# Shaping a minibinder for a Nudix hydrolase domain

The target is a Nudix hydrolase domain-containing protein from Micrococcales, possibly a single domain of it. The site combines loops and strands with a glutamate-rich helix.

Target sequence: MLNATLPRKRLIAQGLVRDDQGRVLLCELTYKTDWDLPGGVVDPHESPRQTIQREVREELGVDLRVGDLLTVNWLPPYRQWDDALLLVHDLGTHPDLAERASLQRSELRAVHWVRPEDVDQHVAPYVARHLRSVLADGPGELEDGLPV

Starting binder, 93 residues: SNLDVEVETFEGEDGETVVMRMPRENLREVVRRLFRKMYIPPEEIQAALARVDRVLAEHPGEIALLILHVGDNVFKILLTEDGKAYLILAVEQ

Structure prediction before any mutation:
């Protein structure tokens, strides 16, 4: 009852996987043209780490250790979406992941290793901003993908 | 589980049509997961799932078409006599 009346904000948790060349794993989605990191909305009673574990298992068919928090990024309202907090955790280096993954085809068309300099060709602008910040500057707090 | 989904895409000038084929028994979970990934509000997901449950119950082994309007999105669901379901959506460029 008290929880139903408190202000709410969407919490989104995603994971960053790299290969040996420093490329990042991006998911090509079935329902939109832009690509994104694996992950999703944090469920009630689920931690962001647990969300990433669950979503990676559902989307890619693998279990990966969830490492350190890389970013907390406040996303302002955009189109039909209200604002959100987006958390990105490090999932480590797994150069064979794209080949051994078992994709959830209802959600993912494919996965791709993308060079850091090419990410803006495939993702929404706010995703490009926060990926560049993480890849260039390391862990940080962001608003709309920009350092605070 | 993988939910046994097979996907084909058909390109046009203004975007793509995505067709997902699966066993009927997996349709509900596919719709639930996809709509969550698309950030569709929970109450709209519940409403869509209720309509999916109804068409499955009312047309066992029969051909049926359900058209879902969820926000600005239109999804078509085709049930076929061989026990398959098709989820069809358009993706703009």
């Amino acid at each position: 009852m008290l929880n139903a009346t408190l202000p709410r904000k969407r919490l989104i948790a995603q994971g960053l996987v790299r290969d040996d060349q420093g490329r990042v794993l991006l998911c090509e989605l079935t329902y939109k043209t832009d690509w994104d990191l694996p992950g999703g909305v944090v469920d009630p009673h689920e931690s962001p780490r647990q969300t990433i574990q669950r979503e990676v298992r559902e989307e890619l068919g693998v279990d990966l250790r969830v490492g350190d928090l890389l970013t907390v990024n406040w996303l302002p309202p955009y189109r039909q979406w209200d604002d959100a907090l987006l958390l990105v955790h490090d999932l480590g280096t797994h150069p064979d992941l794209a080949e051994r993954a078992s994709l959830q085809r209802s959600e993912l068309r494919a996965v791709h290793w993308v060079r850091p300099e090419d990410v803006d060709q495939h993702v929404a602008p706010y995703v490009a901003r926060h990926l560049r910040s993480v890849l260039a500057d390391g862990p940080g707090e962001l608003e709309d993908g920009l350092p605070v | 589980s993988n939910l046994d989904v097979e996907v084909e895409t058909f390109e046009g000038e203004d975007g793509e049509t995505v067709v997902m084929r699966m066993p009927r028994e997996n349709l509900r979970e596919v719709v639930r997961r996809l709509f969550r990934k698309m950030y569709i509000p929970p109450e709209e997901i519940q409403a869509a799932l209720a309509r999916v449950d109804r068409v499955l119950a009312e047309h066992p082994g029969e051909i049926a078409l359900l058209i879902l309007h969820v926000g600005d999105n239109v999804f078509k669901i085709l049930l076929t006599e061989d026990g398959k379901a098709y989820l069809i959506l358009a993706v703009e460029q």

All structures and binding outcomes here are computed rather than measured. Each trial makes replacements in the best binder so far, called the working design, and is compared with it.

## The terminal loops and the sheet

Trial 1 changes asparagine 2 to glutamine and leucine 89 to phenylalanine, and predicted binding gets better. Asn2 offers only a backbone hydrogen bond to target Gln104, whereas the longer Gln2 reaches the backbone of target Glu58, Ser102 and Gln104. Phe89 lies against target Tyr31, as leucine does. Their contributions cannot be separated, and both are kept.

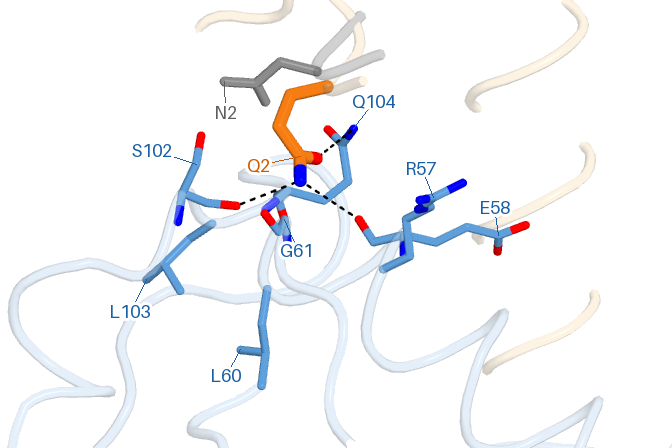
Asparagine 2 to glutamine near target Glu58, Ser102 and Gln104, with the old side chain gray, the new one orange and target residues blue. Throughout, dashed lines are the polar contacts of just the one model drawn; some don't hold up in repeat predictions, and the text doesn't count them.

Introduced in trial 2, methionine 20 to tyrosine and leucine 34 to proline are a large setback for predicted binding. Met20 rests on target Thr30 and Ser106, and Leu34 on target Tyr31, but the variant cannot be placed reliably. Proline may disrupt the binder's first helix, though the bulky tyrosine could also contribute. Neither is kept.

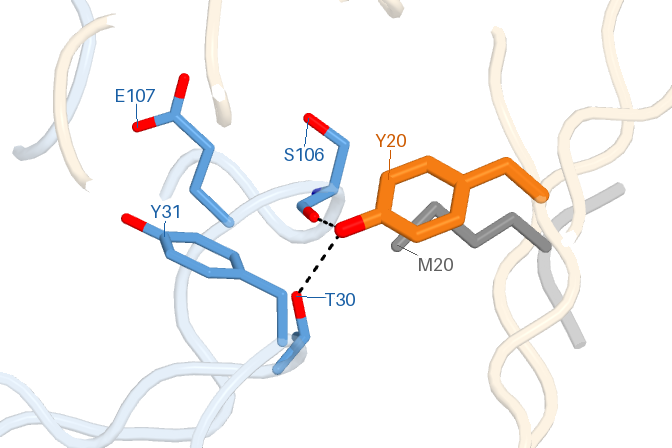
Methionine 20 to tyrosine, with target Thr30 and Ser106.

What threonine 9 to valine and valine 91 to alanine do in trial 3 is leave predicted binding about as it is. Val9 settles against target Arg109, while Ala91 largely withdraws from target Lys32. The effects may cancel or both be small. The working design stands.

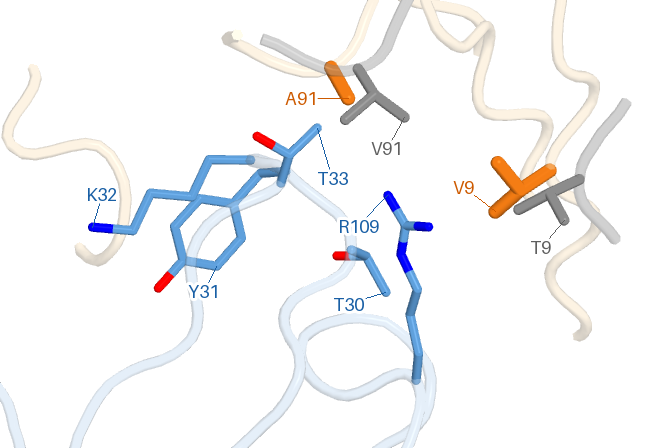
Valine 91 to alanine and threonine 9 to valine, with target Lys32 and Arg109.

In trial 4, the prediction for glutamine 2 to aspartate with glutamate 92 to arginine is a large loss. Asp2 bonds to target Gln104 but lacks glutamine's links to the target backbone. Glu92 pairs its backbone with target Tyr31 and Thr33, while Arg92 holds only Thr33. Either loss could matter, and both replacements are discarded.

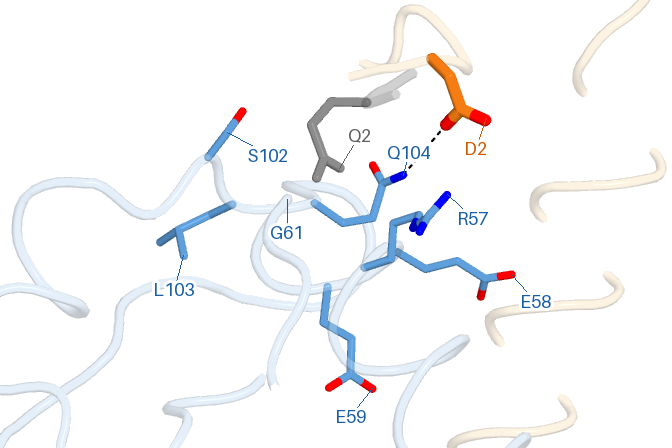
Glutamine 2 to aspartate, with target Glu58, Ser102 and Gln104.

When it comes to methionine 20 to isoleucine in trial 5, modelled binding gets better. Ile20 stays against target Ser106 but leaves Thr30, and binder Lys37 gains a backbone hydrogen bond to target Tyr31. Beta-branched side chains suit strands, so isoleucine may steady the binder's sheet. It joins the working design.

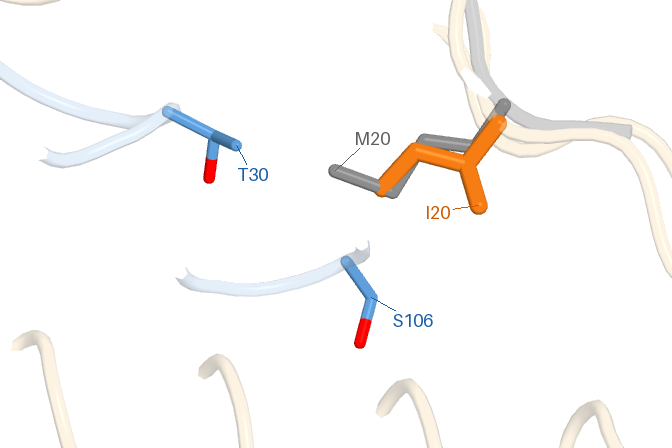
Methionine 20 to isoleucine, with target Thr30 and Ser106.

Introduced together in trial 6, glutamine 2 to glutamate, glutamate 16 to glutamine and glutamate 92 to aspartate are a predicted setback. Glu2 loses the bonds to the target backbone, plausibly because a carboxylate cannot donate hydrogen bonds as an amide does. Gln16 trades a salt bridge with target Arg109 for a hydrogen bond. Although Asp92 adds a salt bridge to target Arg79, the set is dropped.

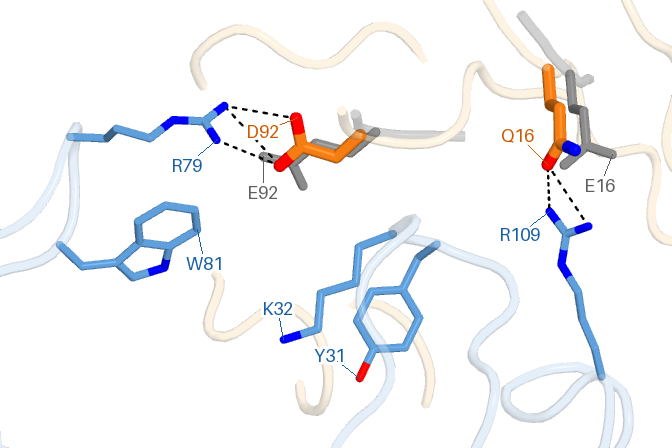
Glutamate 92 to aspartate and glutamate 16 to glutamine, with target Arg79 and Arg109.

What leucine 3 to asparagine does in trial 7 is weaken predicted binding greatly. Leu3 leans on target Gln104 and bonds to it through its backbone, while Asn3 has no lasting contact. Binder Gln2 also loses bonds, suggesting that leucine helps position this whole segment. Leu3 stays.

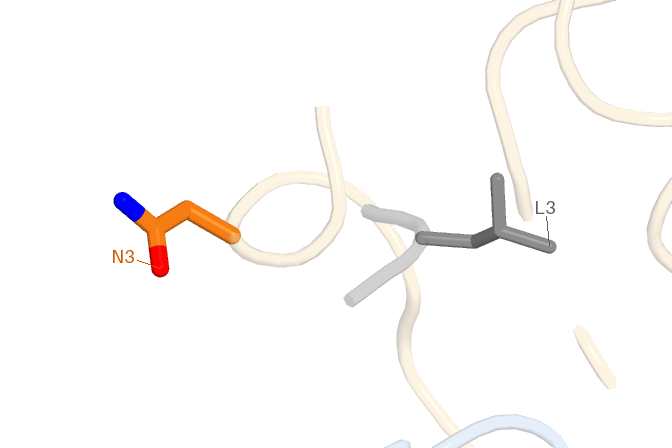
Leucine 3 to asparagine, with the old binder laid onto the new pose.

## Around target Tyr31

In trial 8, the prediction for leucine 34 to isoleucine is essentially no change. Ile34 only grazes target Tyr31, where leucine sits snugly. A new salt bridge from binder Lys37 to target Glu55 may compensate. Leu34 is retained.

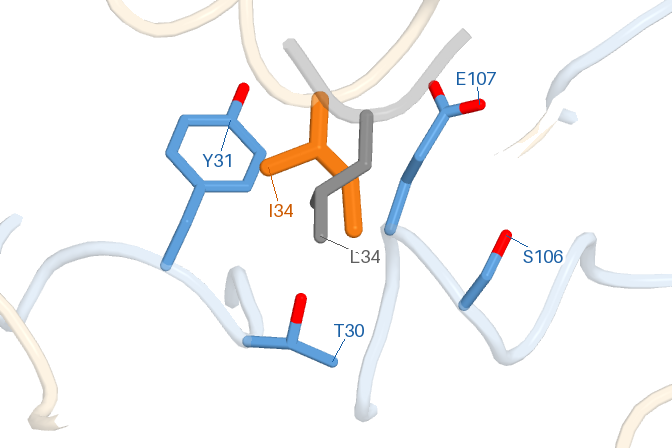
Leucine 34 to isoleucine, with target Tyr31, Ser106 and Glu107.

With lysine 37 to glutamine and glutamate 92 to histidine in trial 9, predicted binding gets worse. Neutral Gln37 hydrogen-bonds to target Glu55 and Glu59 but gives up lysine's salt bridge to the latter. His92 loses the backbone pairing with target Tyr31 and Thr33. Either could explain the decline, and neither is kept.

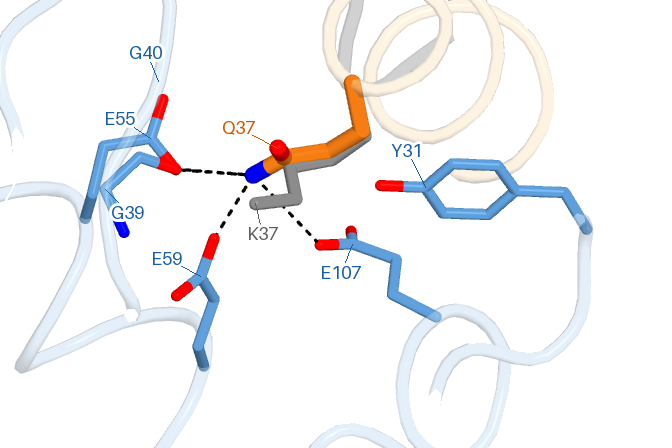
Lysine 37 to glutamine, with target Tyr31, Glu55 and Glu59.

Introduced in trial 10, aspartate 72 to glutamate and valine 91 to arginine are a predicted improvement. Val91 simply rests on target Lys32. Arg91 forms a salt bridge with target Glu28 and bonds to the backbone of target Leu29, Thr30 and Lys32. Glu72 merely brushes target Arg79, where Asp72 has no steady partner. The contacts change most at position 91, but the trial isolates neither replacement. Both carry forward.

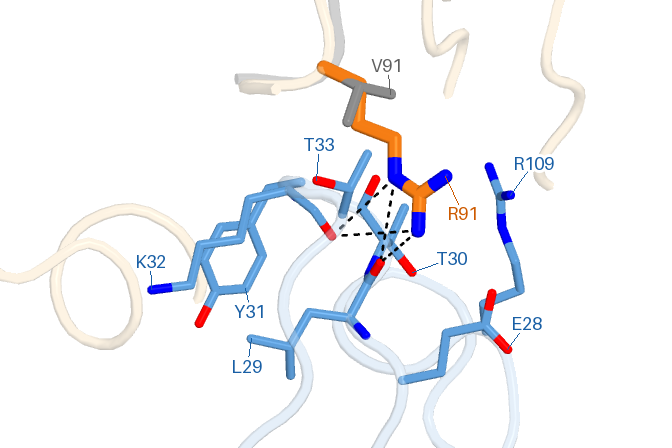
Valine 91 to arginine, with target Glu28 through Thr33 and Arg109.

What arginine 91 to glutamine does in trial 11 is weaken modelled binding. Gln91 preserves the bonds to the target backbone but loses the salt bridge to target Glu28 and the packing against Thr30. Arginine's charge and reach therefore seem useful, and it stays.

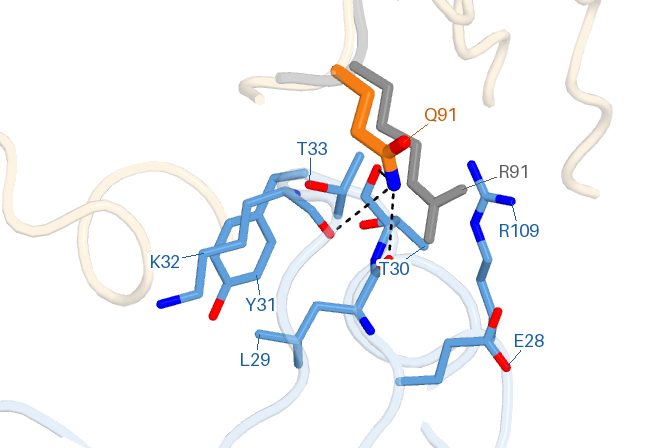
Arginine 91 to glutamine, with target Glu28, Thr30 and Lys32.

## The binder's helices and flanking loops

In trial 12, the prediction for arginine 32 to lysine, tyrosine 39 to phenylalanine and glutamate 72 to glutamine is a gain. Lacking the hydroxyl, Phe39 remains on target Ile12, shifts from Val41 to Gly40 and adds a backbone hydrogen bond to target Arg10. Gln72 comes to rest on target Gln80, while position 32 has no stable contact before or after. Credit cannot be divided, and all three are adopted.

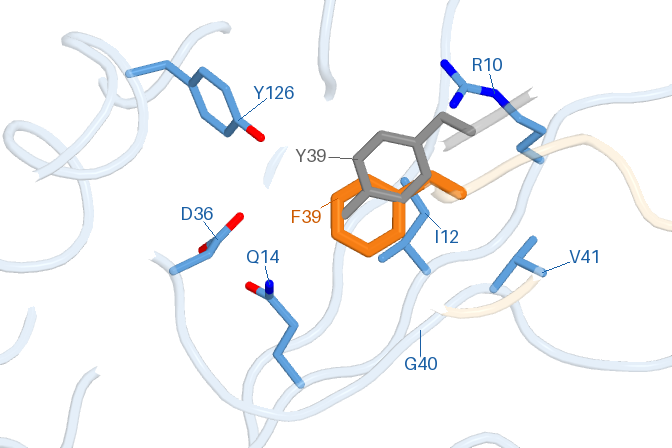
Tyrosine 39 to phenylalanine, with target Arg10, Ile12, Gly40 and Val41.

When it comes to glutamate 43 to aspartate in trial 13, predicted binding stays about where it is. Glu43 has no steady partner and Asp43 only skims target Arg8, so the position appears peripheral. The working design is unchanged.

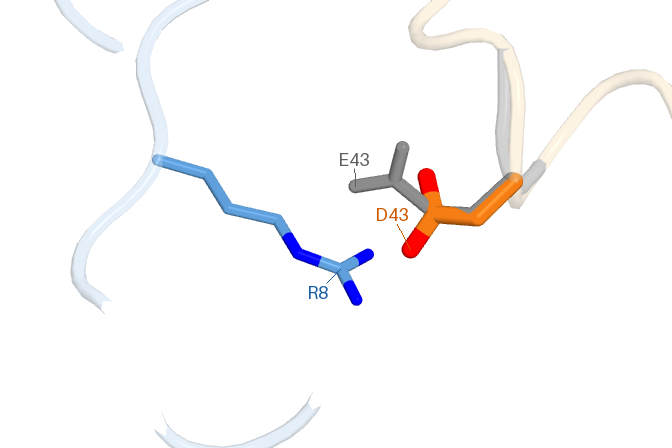
Glutamate 43 to aspartate, with target Arg8.

Introduced in trial 14, glutamine 2 to histidine, arginine 33 to glutamate and glutamate 92 to glycine are a large predicted setback. His2 loses glutamine's hydrogen bonds. Arg33 lies against target Glu58, whereas Glu33 brings a probably repulsive charge near target Glu58 and Glu107. Gly92 preserves the backbone pairing but has no side chain to meet target Lys32. None is kept.

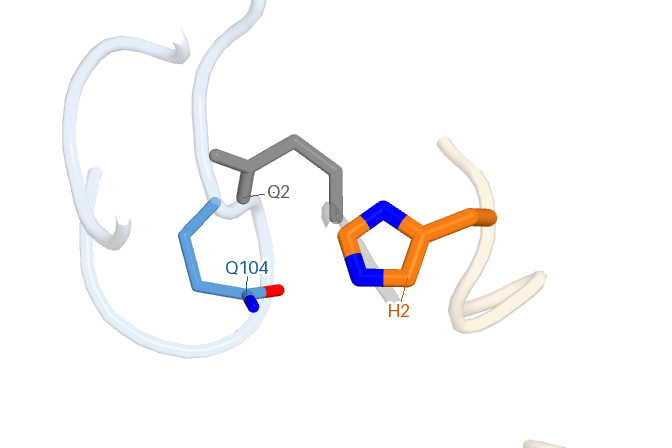
Glutamine 2 to histidine near target Gln104, with the old binder laid onto the new pose.

What arginine 36 to serine, methionine 38 to valine and arginine 91 to glutamate do in trial 15 is weaken predicted binding greatly. Ser36 forfeits salt bridges to target Asp43 and Glu58 and backbone pairing with Val41. Glu91 gains a salt bridge to target Arg109 but loses the bonds to target Leu29, Thr30 and Lys32. Val38 still meets target Tyr31. Removing the arginines may matter most, though neither is tested alone here. All three are rejected.

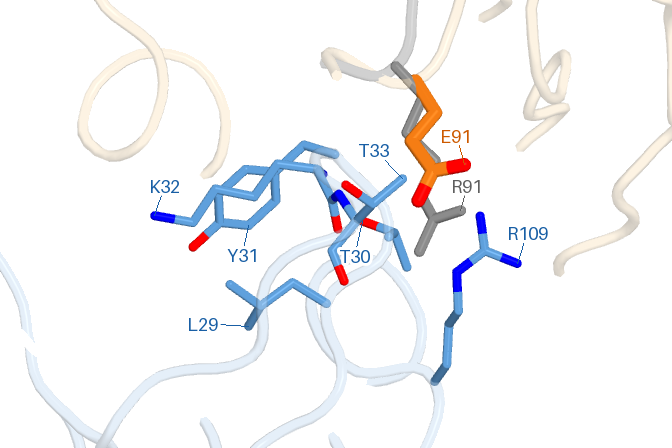
Arginine 91 to glutamate, with target Leu29 through Thr33 and Arg109.

In trial 16, the prediction for valine 30 to serine with proline 42 to serine is no appreciable change. Ser30 gives up only a faint contact with target Ser106. Ser42 exchanges packing against target Val41 for a bond to the backbone of target Val42, perhaps an even trade. Neither is adopted.

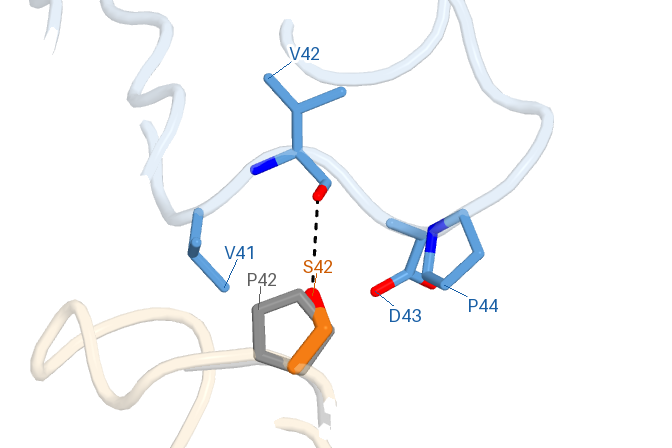
Proline 42 to serine, with target Val41, Val42 and Pro44.

With methionine 38 to histidine in trial 17, modelled binding gets worse. Both side chains lie against target Tyr31, so that contact does not explain the result. Binder Arg36 loses its backbone pairing with target Val41, suggesting that the rigid ring shifts the end of the helix. Met38 stays.

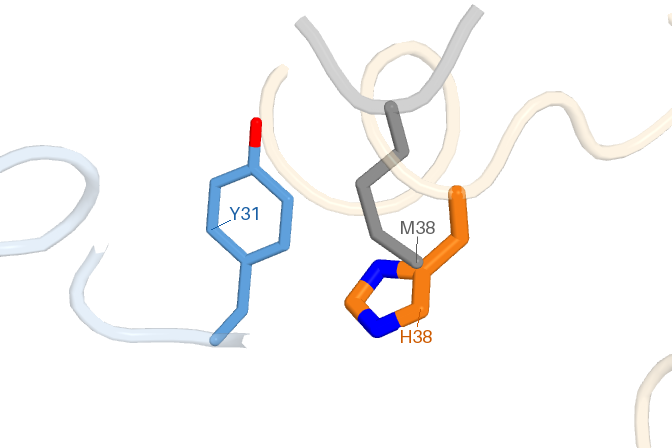
Methionine 38 to histidine, with target Tyr31.

## The whole interface

The best design is the one from trial 12, with a confidently modelled interface and far better predicted binding than the start. It carries Gln2, Ile20, Lys32, Phe39, Gln72, Phe89 and Arg91.

Final sequence: SQLDVEVETFEGEDGETVVIRMPRENLREVVKRLFRKMFIPPEEIQAALARVDRVLAEHPGEIALLILHVGQNVFKILLTEDGKAYLIFAREQ

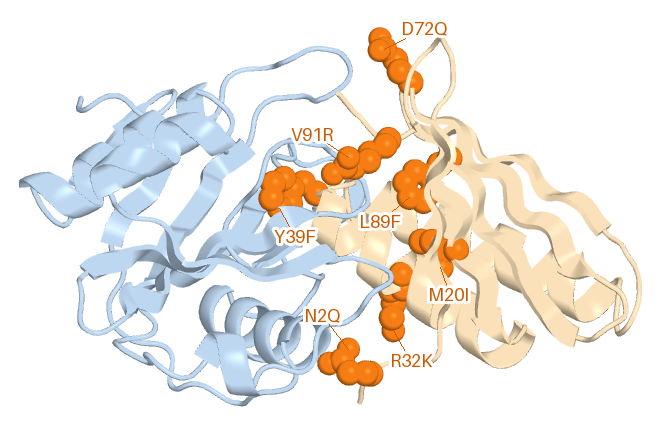
The final complex, with the target pale blue, the binder pale orange and side chains that differ from the start as orange spheres.

The predictions favor a binder that hydrogen-bonds to the target's exposed backbone. At one end, this means a long neutral amide at position 2, supported by leucine at 3, with isoleucine at 20 against target Ser106. At the other, it means arginine at 91 and a residue at 92 that preserves backbone pairing with target Tyr31 and Thr33.

Between them, the favored design presents positive side chains at 33, 36 and 37 to the target's acidic residues. Hydrophobic ones at 34, 38 and 89 surround target Tyr31, and phenylalanine at 39 covers target Ile12.

Single replacements argue against asparagine at 3, histidine at 38 and glutamine at 91. Less certainly, since they come from combined replacements, the predictions also disfavor acids or histidine at 2, proline within the first helix, and removal of the positive charges that helix turns toward the target.